Biochemist: The site on this transposase IS200-like domain-containing protein mixes hydrophobic loop residues and exposed backbone with charged side chains. How does a binder cover the greasy parts while satisfying the polar groups beside them?

The target is: MLKKSLHTPAHLFLDNTPYFVTSAIYQKRPLLADNAIKQHLLETIQDCFREKNWTLNDWVILDNHYHLLGVSNKGDDLSHIFRKIHGITSHVIHAHCSCELPVWWNFWDYCPRDEKDYMLRLNYLLINPVKHGYCDNLHDYPFSSFHQRLAQSGREKLAKQFKDNDGYQKMVLQEDDF

The starting minibinder is: MPSRSYLDLSEAEFKKAMRKWLRFKRKQMKENPDVFGSSSRAYRKNIRKFKKSFKKNLKKWKKAQ

Here is the predicted structure of the unmutated complex.
């Protein structure tokens, strides 16, 4: 349970509630560019979420940041989860790249207000490789949960999701200034 | 502009948000029966867990005020 302080904004860690999380490499360095590193990061995220019974619904991993959309179990586990993800992956990335420390800068969490807000964040997450210039077509970027959704929902249903929740095109997220 | 924090909501607005997430939870359970189970018993267990989470979230929210 967080207590409000005079110098630190209060932070509320909600149980069984959706979370949108962004995390960035320090100084925006492309330390995640290697596919093996992206794969290791994804597996580490999945393992850490499973360990604390958090649900990972969607994800995208770019060369210098990632976005996740999931549902908490114990909200108070949030900091532990991301510190562990970053601790494990910092070691591997530092060894692989011989980069200066720190590897990671920080993470930012946001609880969508309702399903409409959730769906806008989902579409923003899914379009992110196009937004940042990694590809012209989402089919061409492999490190995204887009492919799982396409396989599970089909082309028509996914296209309708983007059409019905089109506000993502005008979204400006401070945590995604890359 | 940053999205409004749950801490900035009124108590009534916070409760309404939690009820909206109950509807989302029902949808999630329907779409993922391998995770949540498909029986009436599994459904009731998951809804009870969500309602327990709601009560705990409200207590956390009140203490943060």
């Amino acid at each position: 349970m967080l207590k409000k302080s005079l110098h630190t904004p209060a932070h509320l860690f909600l149980d069984n509630t959706p979370y949108f999380v962004t995390s960035a490499i320090y100084q925006k360095r492309p330390l995640l560019a290697d596919n093996a590193i992206k794969q290791h990061l994804l597996e580490t995220i999945q393992d850490c979420f499973r360990e604390k019974n958090w649900t990972l619904n969607d994800w995208v991993i770019l060369d210098n940041h990632y976005h996740l959309l999931g549902v908490s179990n114990k909200g108070d586990d949030l900091s532990h989860i991301f510190r562990k993800i970053h601790g494990i992956t910092s070691h591997v990335i530092h060894a692989h790249c011989s980069c200066e420390l720190p590897v990671w800068w920080n993470f930012w969490d946001y609880c969508p207000r309702d399903e409409k807000d959730y769906m806008l964040r989902l579409n923003y997450l899914l379009i992110n490789p196009v937004k940042h210039g990694y590809c012209d077509n989402l089919h061409d970027y492999p490190f995204s949960s887009f492919h799982q959704r396409l396989a599970q929902s089909g082309r028509e249903k996914l296209a309708k999701q983007f059409k019905d929740n089109d506000g993502y095109q005008k979204m400006v997220l401070q945590e995604d200034d890359f | 502009m940053p999205s409004r924090s749950y801490l900035d909501l009124s108590e009534a607005e916070f409760k309404k948000a939690m009820r909206k997430w109950l509807r989302f939870k029902r949808k999630q359970m329907k779409e993922n029966p391998d995770v949540f189970g498909s029986s009436s018993r599994a459904y009731r267990k998951n809804i009870r867990k969500f309602k327990k989470s709601f009560k705990k979230n409200l207590k956390k929210w009140k203490k943060a005020q």

Structural biologist: All structures, gains, losses and neutral effects here are computational estimates, not measurements. The binder's opening loop and first helix lie against target residues 110 to 118, while that loop and both helices share the stretch from target A10 to P18. This starting design is our baseline.

Biochemist: What does Y6L/K20L/K25M/Q28Y do to the binder?

Structural biologist: It is predicted to bind worse. Binder L6 keeps its packing but lacks tyrosine's hydrogen bond to the backbone of target P112. Replacing the lysines removes a salt bridge to target D114 and a hydrogen bond to target N16. No single change can be blamed.

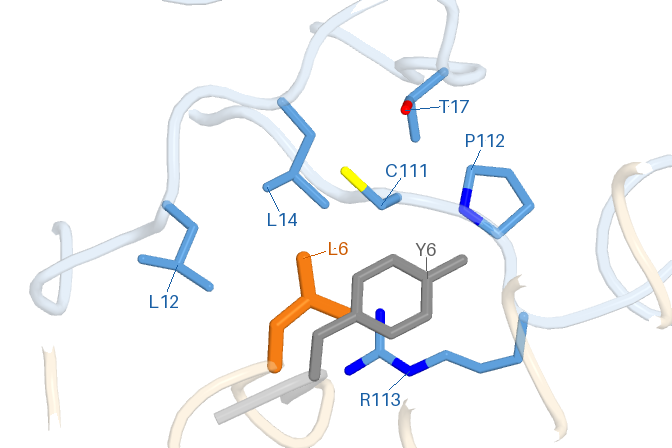
Y6L near target L12, L14, C111, P112 and R113, with the old side chain gray, the new one orange and target residues blue. In every panel, a dashed line is a polar contact in that particular model; only those that persist from model to model count as bonds in the text.

Biochemist: And W21Q alone?

Structural biologist: It is predicted to be tolerated, and the baseline stays. In the first helix, binder W21 spreads across target P18 and P112 through E115, whereas glutamine keeps only P18. New packing by binder K20 and K27 may compensate.

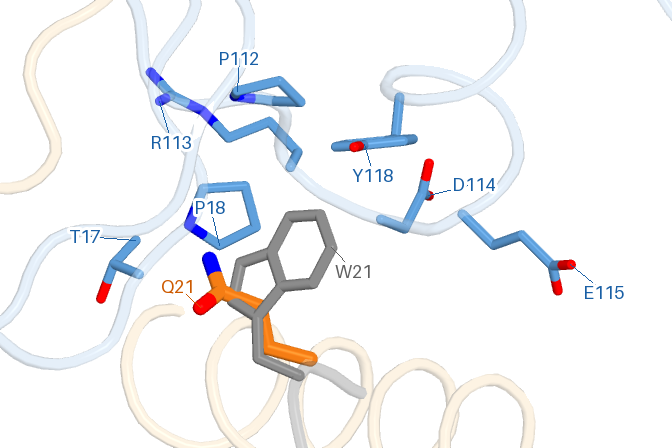
W21Q beside target P18, P112, R113, D114 and E115.

Biochemist: How does S3Y/F24M/S53R/A64D fare?

Structural biologist: Computed binding goes down sharply. In the baseline, binder S3 hydrogen-bonds to target Y110, binder F24 rests on target E115 and Y118, and binder S53 meets target D15. The new design cannot be placed reliably, so the cause stays open.

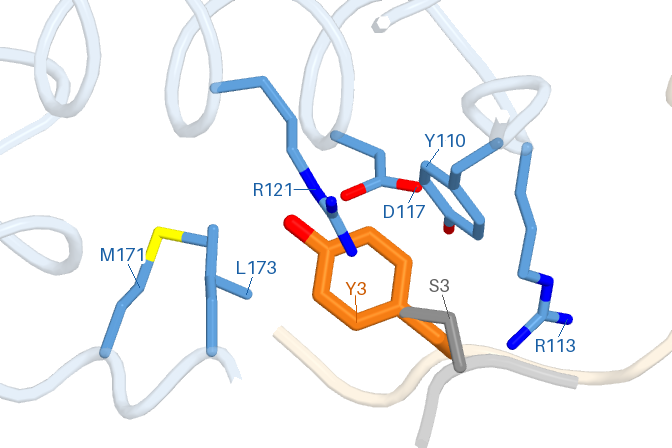
S3Y overlaid on the earlier pose, near target Y110, R113, R121 and L173.

Biochemist: What about K20R/Q28T/F50L/K59E?

Structural biologist: That set is predicted to be damaging. Binder R20 preserves the salt bridge to target D114, and binder L50 still contacts target N16. However, the binder shifts, losing its S3 hydrogen bond and some W21 packing. Keeping local contacts does not guarantee the same overall fit.

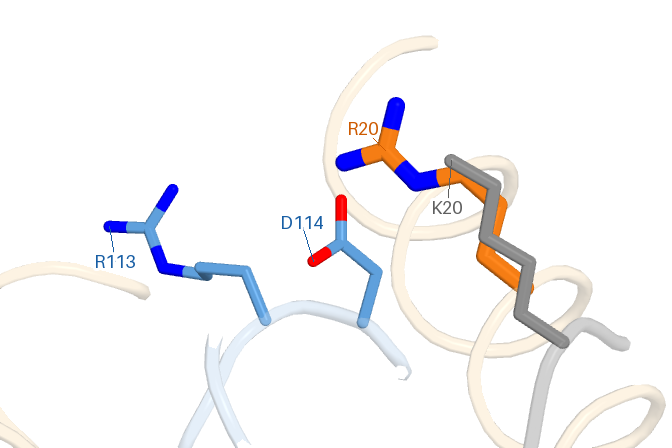
K20R with target R113 and D114.

Biochemist: What comes of S3L/A17Q/W21K/F24Y?

Structural biologist: This design is predicted to bind far worse, with no dependable placement. It alters both aromatic residues that cover target E115 and removes the serine hydroxyl beside target Y110. Since glutamine is tolerated at binder position 21, losing tryptophan is unlikely to be the whole explanation.

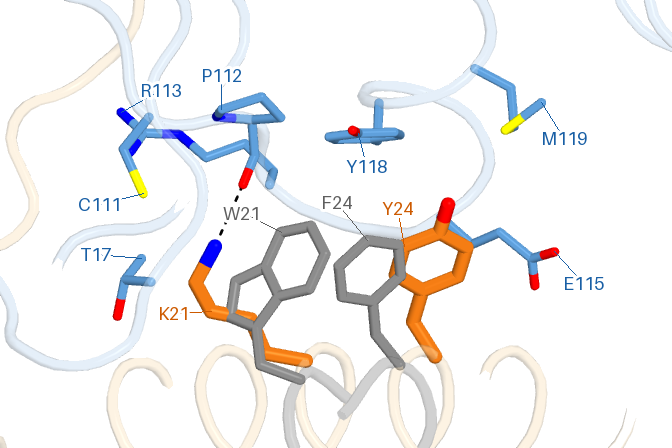
W21K/F24Y near target P112, R113, E115 and Y118.

Biochemist: What happens with K60N?

Structural biologist: Computed binding goes down. At this second-helix position, asparagine still hydrogen-bonds to the backbone of target F13, but the salt bridges to target D15 and D76 disappear. That suggests this acidic patch needs lysine's charge and reach.

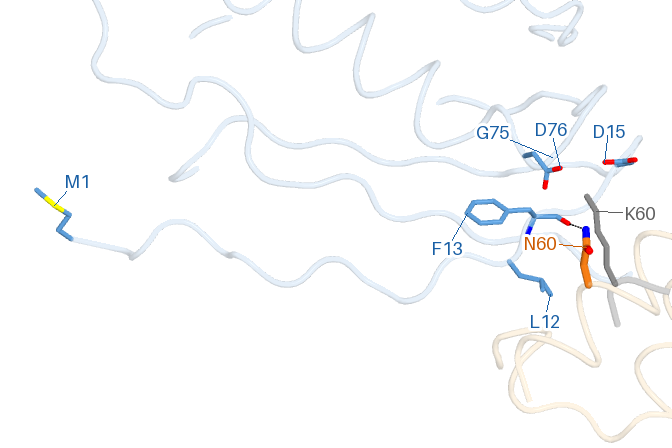
K60N beside target F13, D15 and D76.

Biochemist: And reversing a charge in the first helix, with K20D?

Structural biologist: That is predicted to be advantageous, and K20D joins the baseline. The salt bridge to target D114 goes, and the aspartate has no lasting partner. Elsewhere, binder V35 now meets target Q152, while binder K49 packs against target N16 and binder S53 hydrogen-bonds to it. The benefit may be indirect, since the local contacts do not explain it.

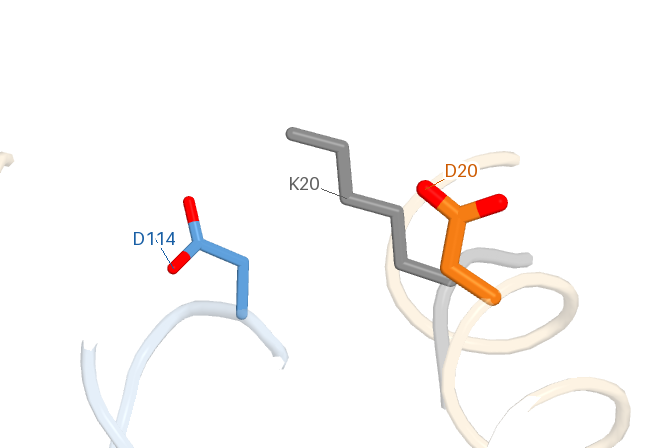
K20D near target D114.

Biochemist: On that baseline, what does N57D do?

Structural biologist: Computed binding goes down steeply. Binder N57, in the second helix, lies against target L14 and D15 and hydrogen-bonds to the D15 backbone. The aspartate design has no trustworthy pose. Aspartate lacks the amide's hydrogen-bond donor and brings negative charge beside an acidic residue, and either could be responsible.

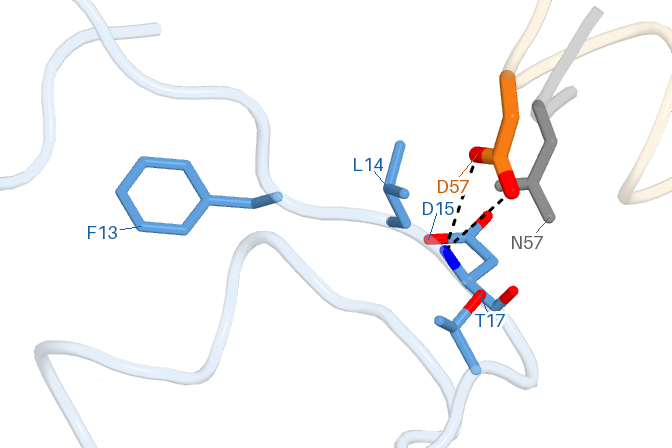
N57D beside target F13, L14, D15 and T17.

Biochemist: How about D34Q, in the loop between the helices?

Structural biologist: It is predicted to bind worse. Neither side chain makes a persistent contact with the target, so there is no direct explanation. The contacts that binder V35, K49 and S53 gain with K20D are lost, which hints at an effect on how the binder sits.

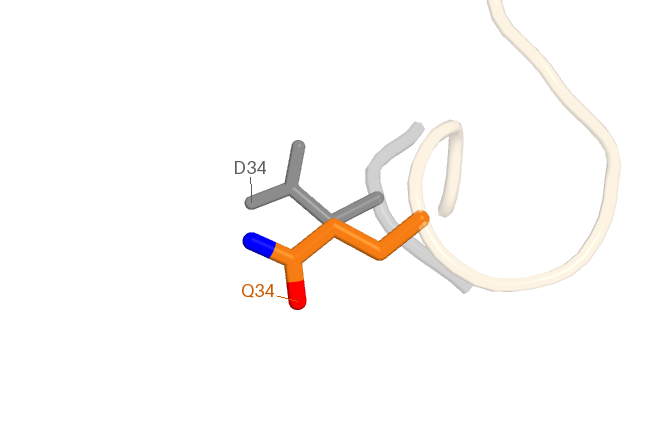
D34Q, with the old binder overlaid on the new pose and no target residue near enough to draw.

Biochemist: What is the result for S5E/Y6L/W21N/E31A?

Structural biologist: Computed binding is about level, so the baseline stays. Binder L6 loses the hydrogen bond to the backbone of target P112, but binder N21 makes one there, although it covers much less than tryptophan. The binder shifts, bringing its A17 against target R113 and its M18 against target L14. These gains may offset the losses.

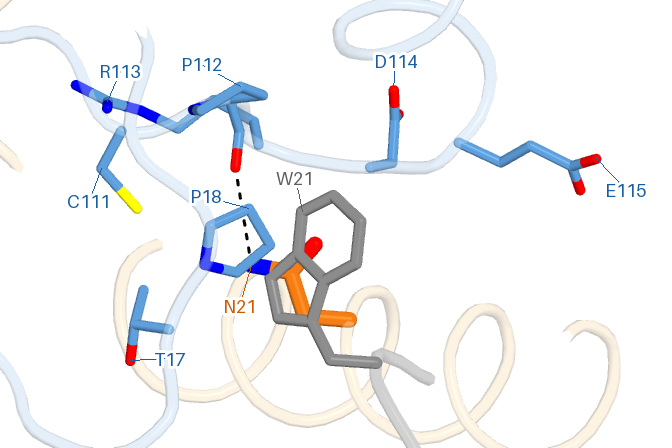
W21N near target P18, P112, R113, D114 and E115.

Biochemist: And S3D/S5R/Y6F/F36Y?

Structural biologist: Together they are predicted to be damaging. Binder D3 gains a hydrogen bond to the backbone of target C111, and binder R5 forms a salt bridge with target D109. Binder F6 keeps the ring packing but, lacking the hydroxyl, loses the bond to target P112. That loss may matter, though this design does not isolate it.

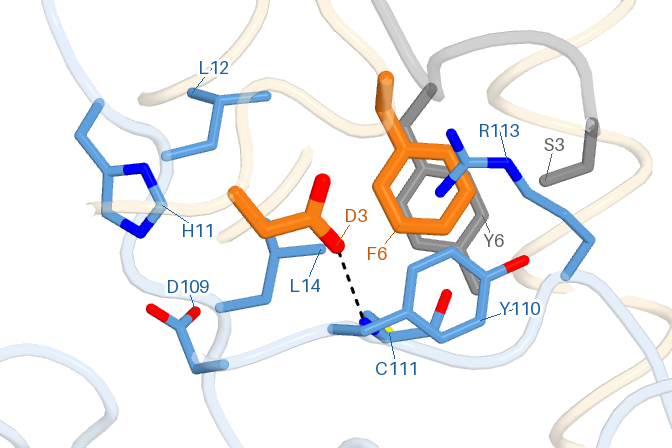
S3D/Y6F near target L14, D109, Y110, C111 and R113.

Biochemist: What does Q28L give?

Structural biologist: Computed binding goes down. Binder Q28 has no stable partner in this baseline, whereas leucine reaches target Y118. The nearby binder loop gains hydrogen bonds to target R149 and Q152, but binder K49 and S53 stop packing against target N16. Gains on one side may come at the second helix's expense.

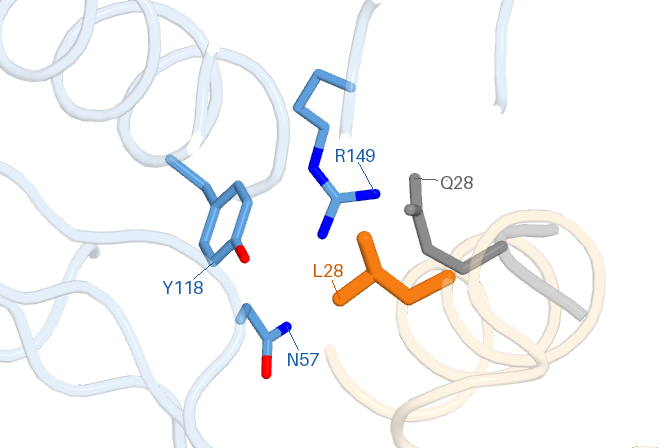
Q28L with target N57, Y118 and R149.

Biochemist: Where does S3Y/S5R/L7S/Q28E land?

Structural biologist: It is predicted to bind worse. Binder Y3 lies against target Y110, R121 and L173, and binder S7 keeps leucine's partners, target A10 and L12. The pose moves, however, placing binder D20 close to target D114. Repulsion between those acids could contribute, as could the contacts lost at target N16.

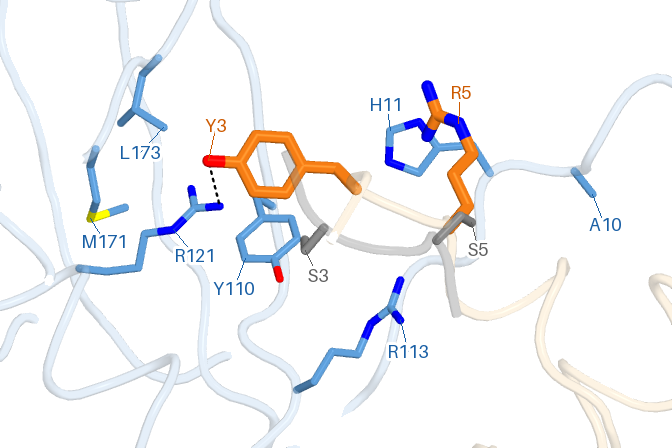
S3Y/S5R near target H11, Y110, R113, R121 and L173, with the old binder overlaid on the new pose.

Biochemist: What about N32D?

Structural biologist: The change is predicted to be severely damaging. This binder loop residue only grazes the target, at S153 before and Q152 after. Farther away, binder W21 loses its packing against target P112, R113 and D114. W21Q gives up those same contacts without penalty, so the size of the drop is unexplained.

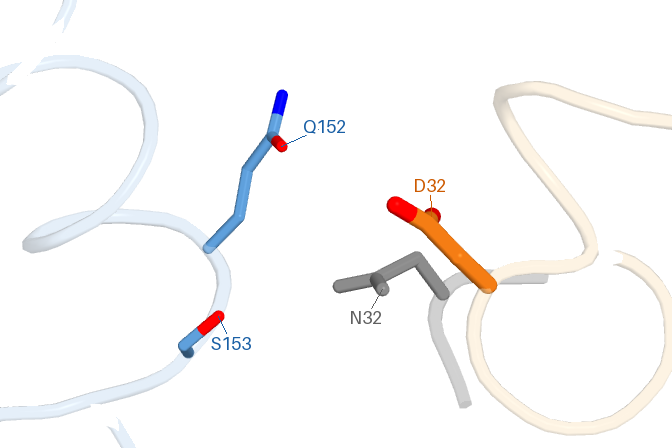
N32D near target Q152 and S153.

Biochemist: How does K25R/V35L/S53A/K56N fare?

Structural biologist: Computed binding goes up, and all four changes join K20D in the baseline. Binder K25 only brushes target N16, whereas arginine hydrogen-bonds to target N16 and T55 and rests against V71. Its broad guanidinium group can bridge several polar partners, making it a plausible contributor, though it is not tested alone. Binder A53 keeps serine's packing without its hydrogen bond, and binder L35 leaves target Q152. As the pose shifts, binder Q28 also gains a hydrogen bond to target N57.

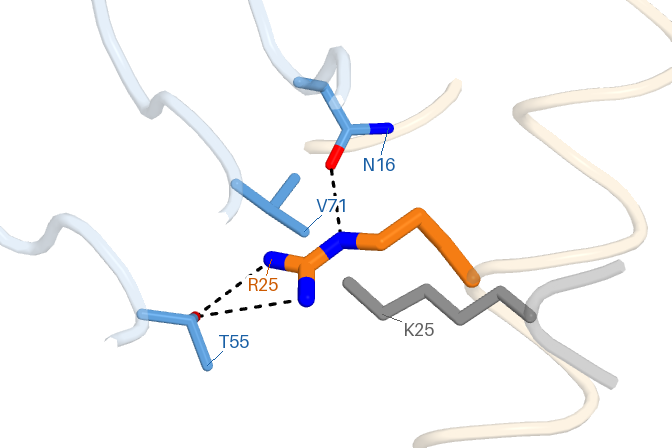
K25R beside target N16, T55 and V71.

Biochemist: From there, what does Y6K do?

Structural biologist: It is predicted to bind far worse. Lysine still lies along target L14 and C111, but it loses the bond to the target P112 backbone and puts positive charge near target R113. The binder shifts, and its S3 no longer bonds to target Y110. Repulsion probably compounds the loss of the tyrosine.

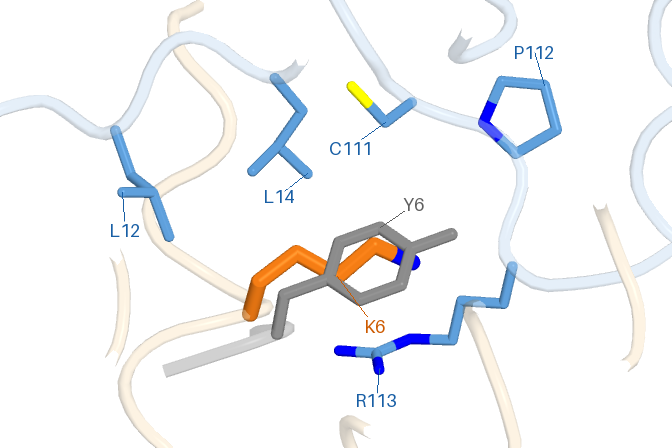
Y6K near target L14, C111, P112 and R113.

Biochemist: And S5E by itself?

Structural biologist: It is predicted to be tolerated, leaving the baseline as it is. Binder S5 only skims target R113, while glutamate forms a salt bridge with it. The attraction may do little more than repay the cost of taking both charges partly out of water.

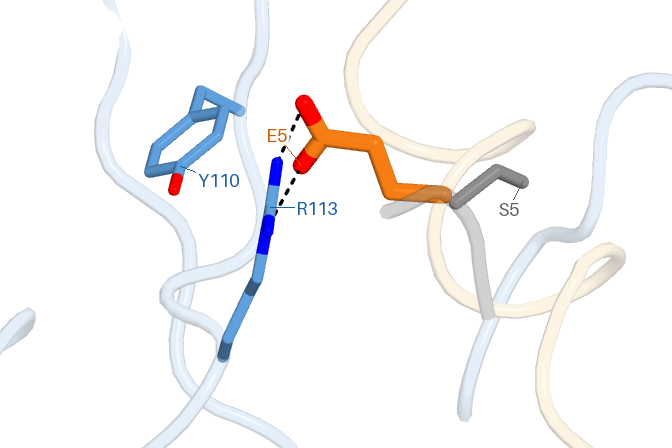
S5E with target Y110 and R113.

Biochemist: What happens with R4L/S5A/Q28E/N57Y?

Structural biologist: Computed binding goes down a long way. The binder adopts a different pose, with its Y57 against target W108 and F178 instead of L14 and D15. The hydrogen bonds from binder R4 to target R113 and from binder Q28 to target N57 also vanish. Tyrosine may be too bulky for the asparagine's place, but the other changes could share the blame.

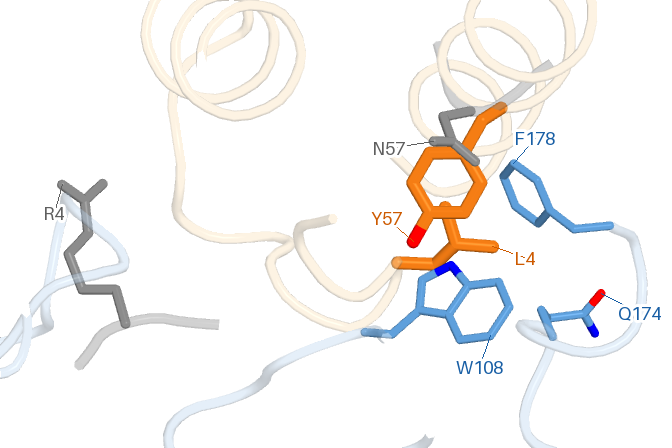
R4L/N57Y near target W108, Q174 and F178, with the old binder overlaid on the new pose.

Biochemist: Which design comes out best overall?

Structural biologist: The one carrying K20D/K25R/V35L/S53A/K56N. It is predicted to bind far better than the starting design, and its interface is modelled with confidence.

Its sequence is: MPSRSYLDLSEAEFKKAMRDWLRFRRKQMKENPDLFGSSSRAYRKNIRKFKKAFKNNLKKWKKAQ

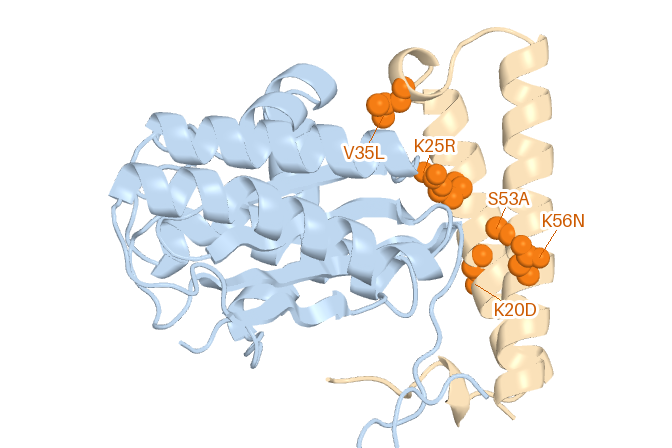
The whole final complex, with the target pale blue, the binder pale orange and the side chains that differ from the start as orange spheres.

Biochemist: So what does this target want from a binder?

Structural biologist: The predictions favor hydrophobic cover combined with hydrogen bonds to exposed backbone. Binder L7, F14 and W61 cover the patch formed by target A10, L12 and L14. Tyrosine at binder position 6 does both jobs, packing beside target L14, C111 and R113 while bonding to P112. Binder W21 and F24 lie over the region around target E115 and Y118, although position 21 also accepts a neutral amide.

Around the acidic target D15, they favor asparagine at binder position 57 and lysine at 60, each supported by a single change. They also prefer aspartate to lysine at binder position 20, for no clear local reason. Arginine at binder position 25 appears to suit target N16, T55 and V71, though that evidence comes from a combined change.

On the binder, they argue against lysine at position 6, aspartate at 32 or 57, leucine at 28, glutamine at 34 and loss of the charge at 60. An extra contact or salt bridge is not enough to raise computed binding, so each should be judged by what happens across the rest of the interface.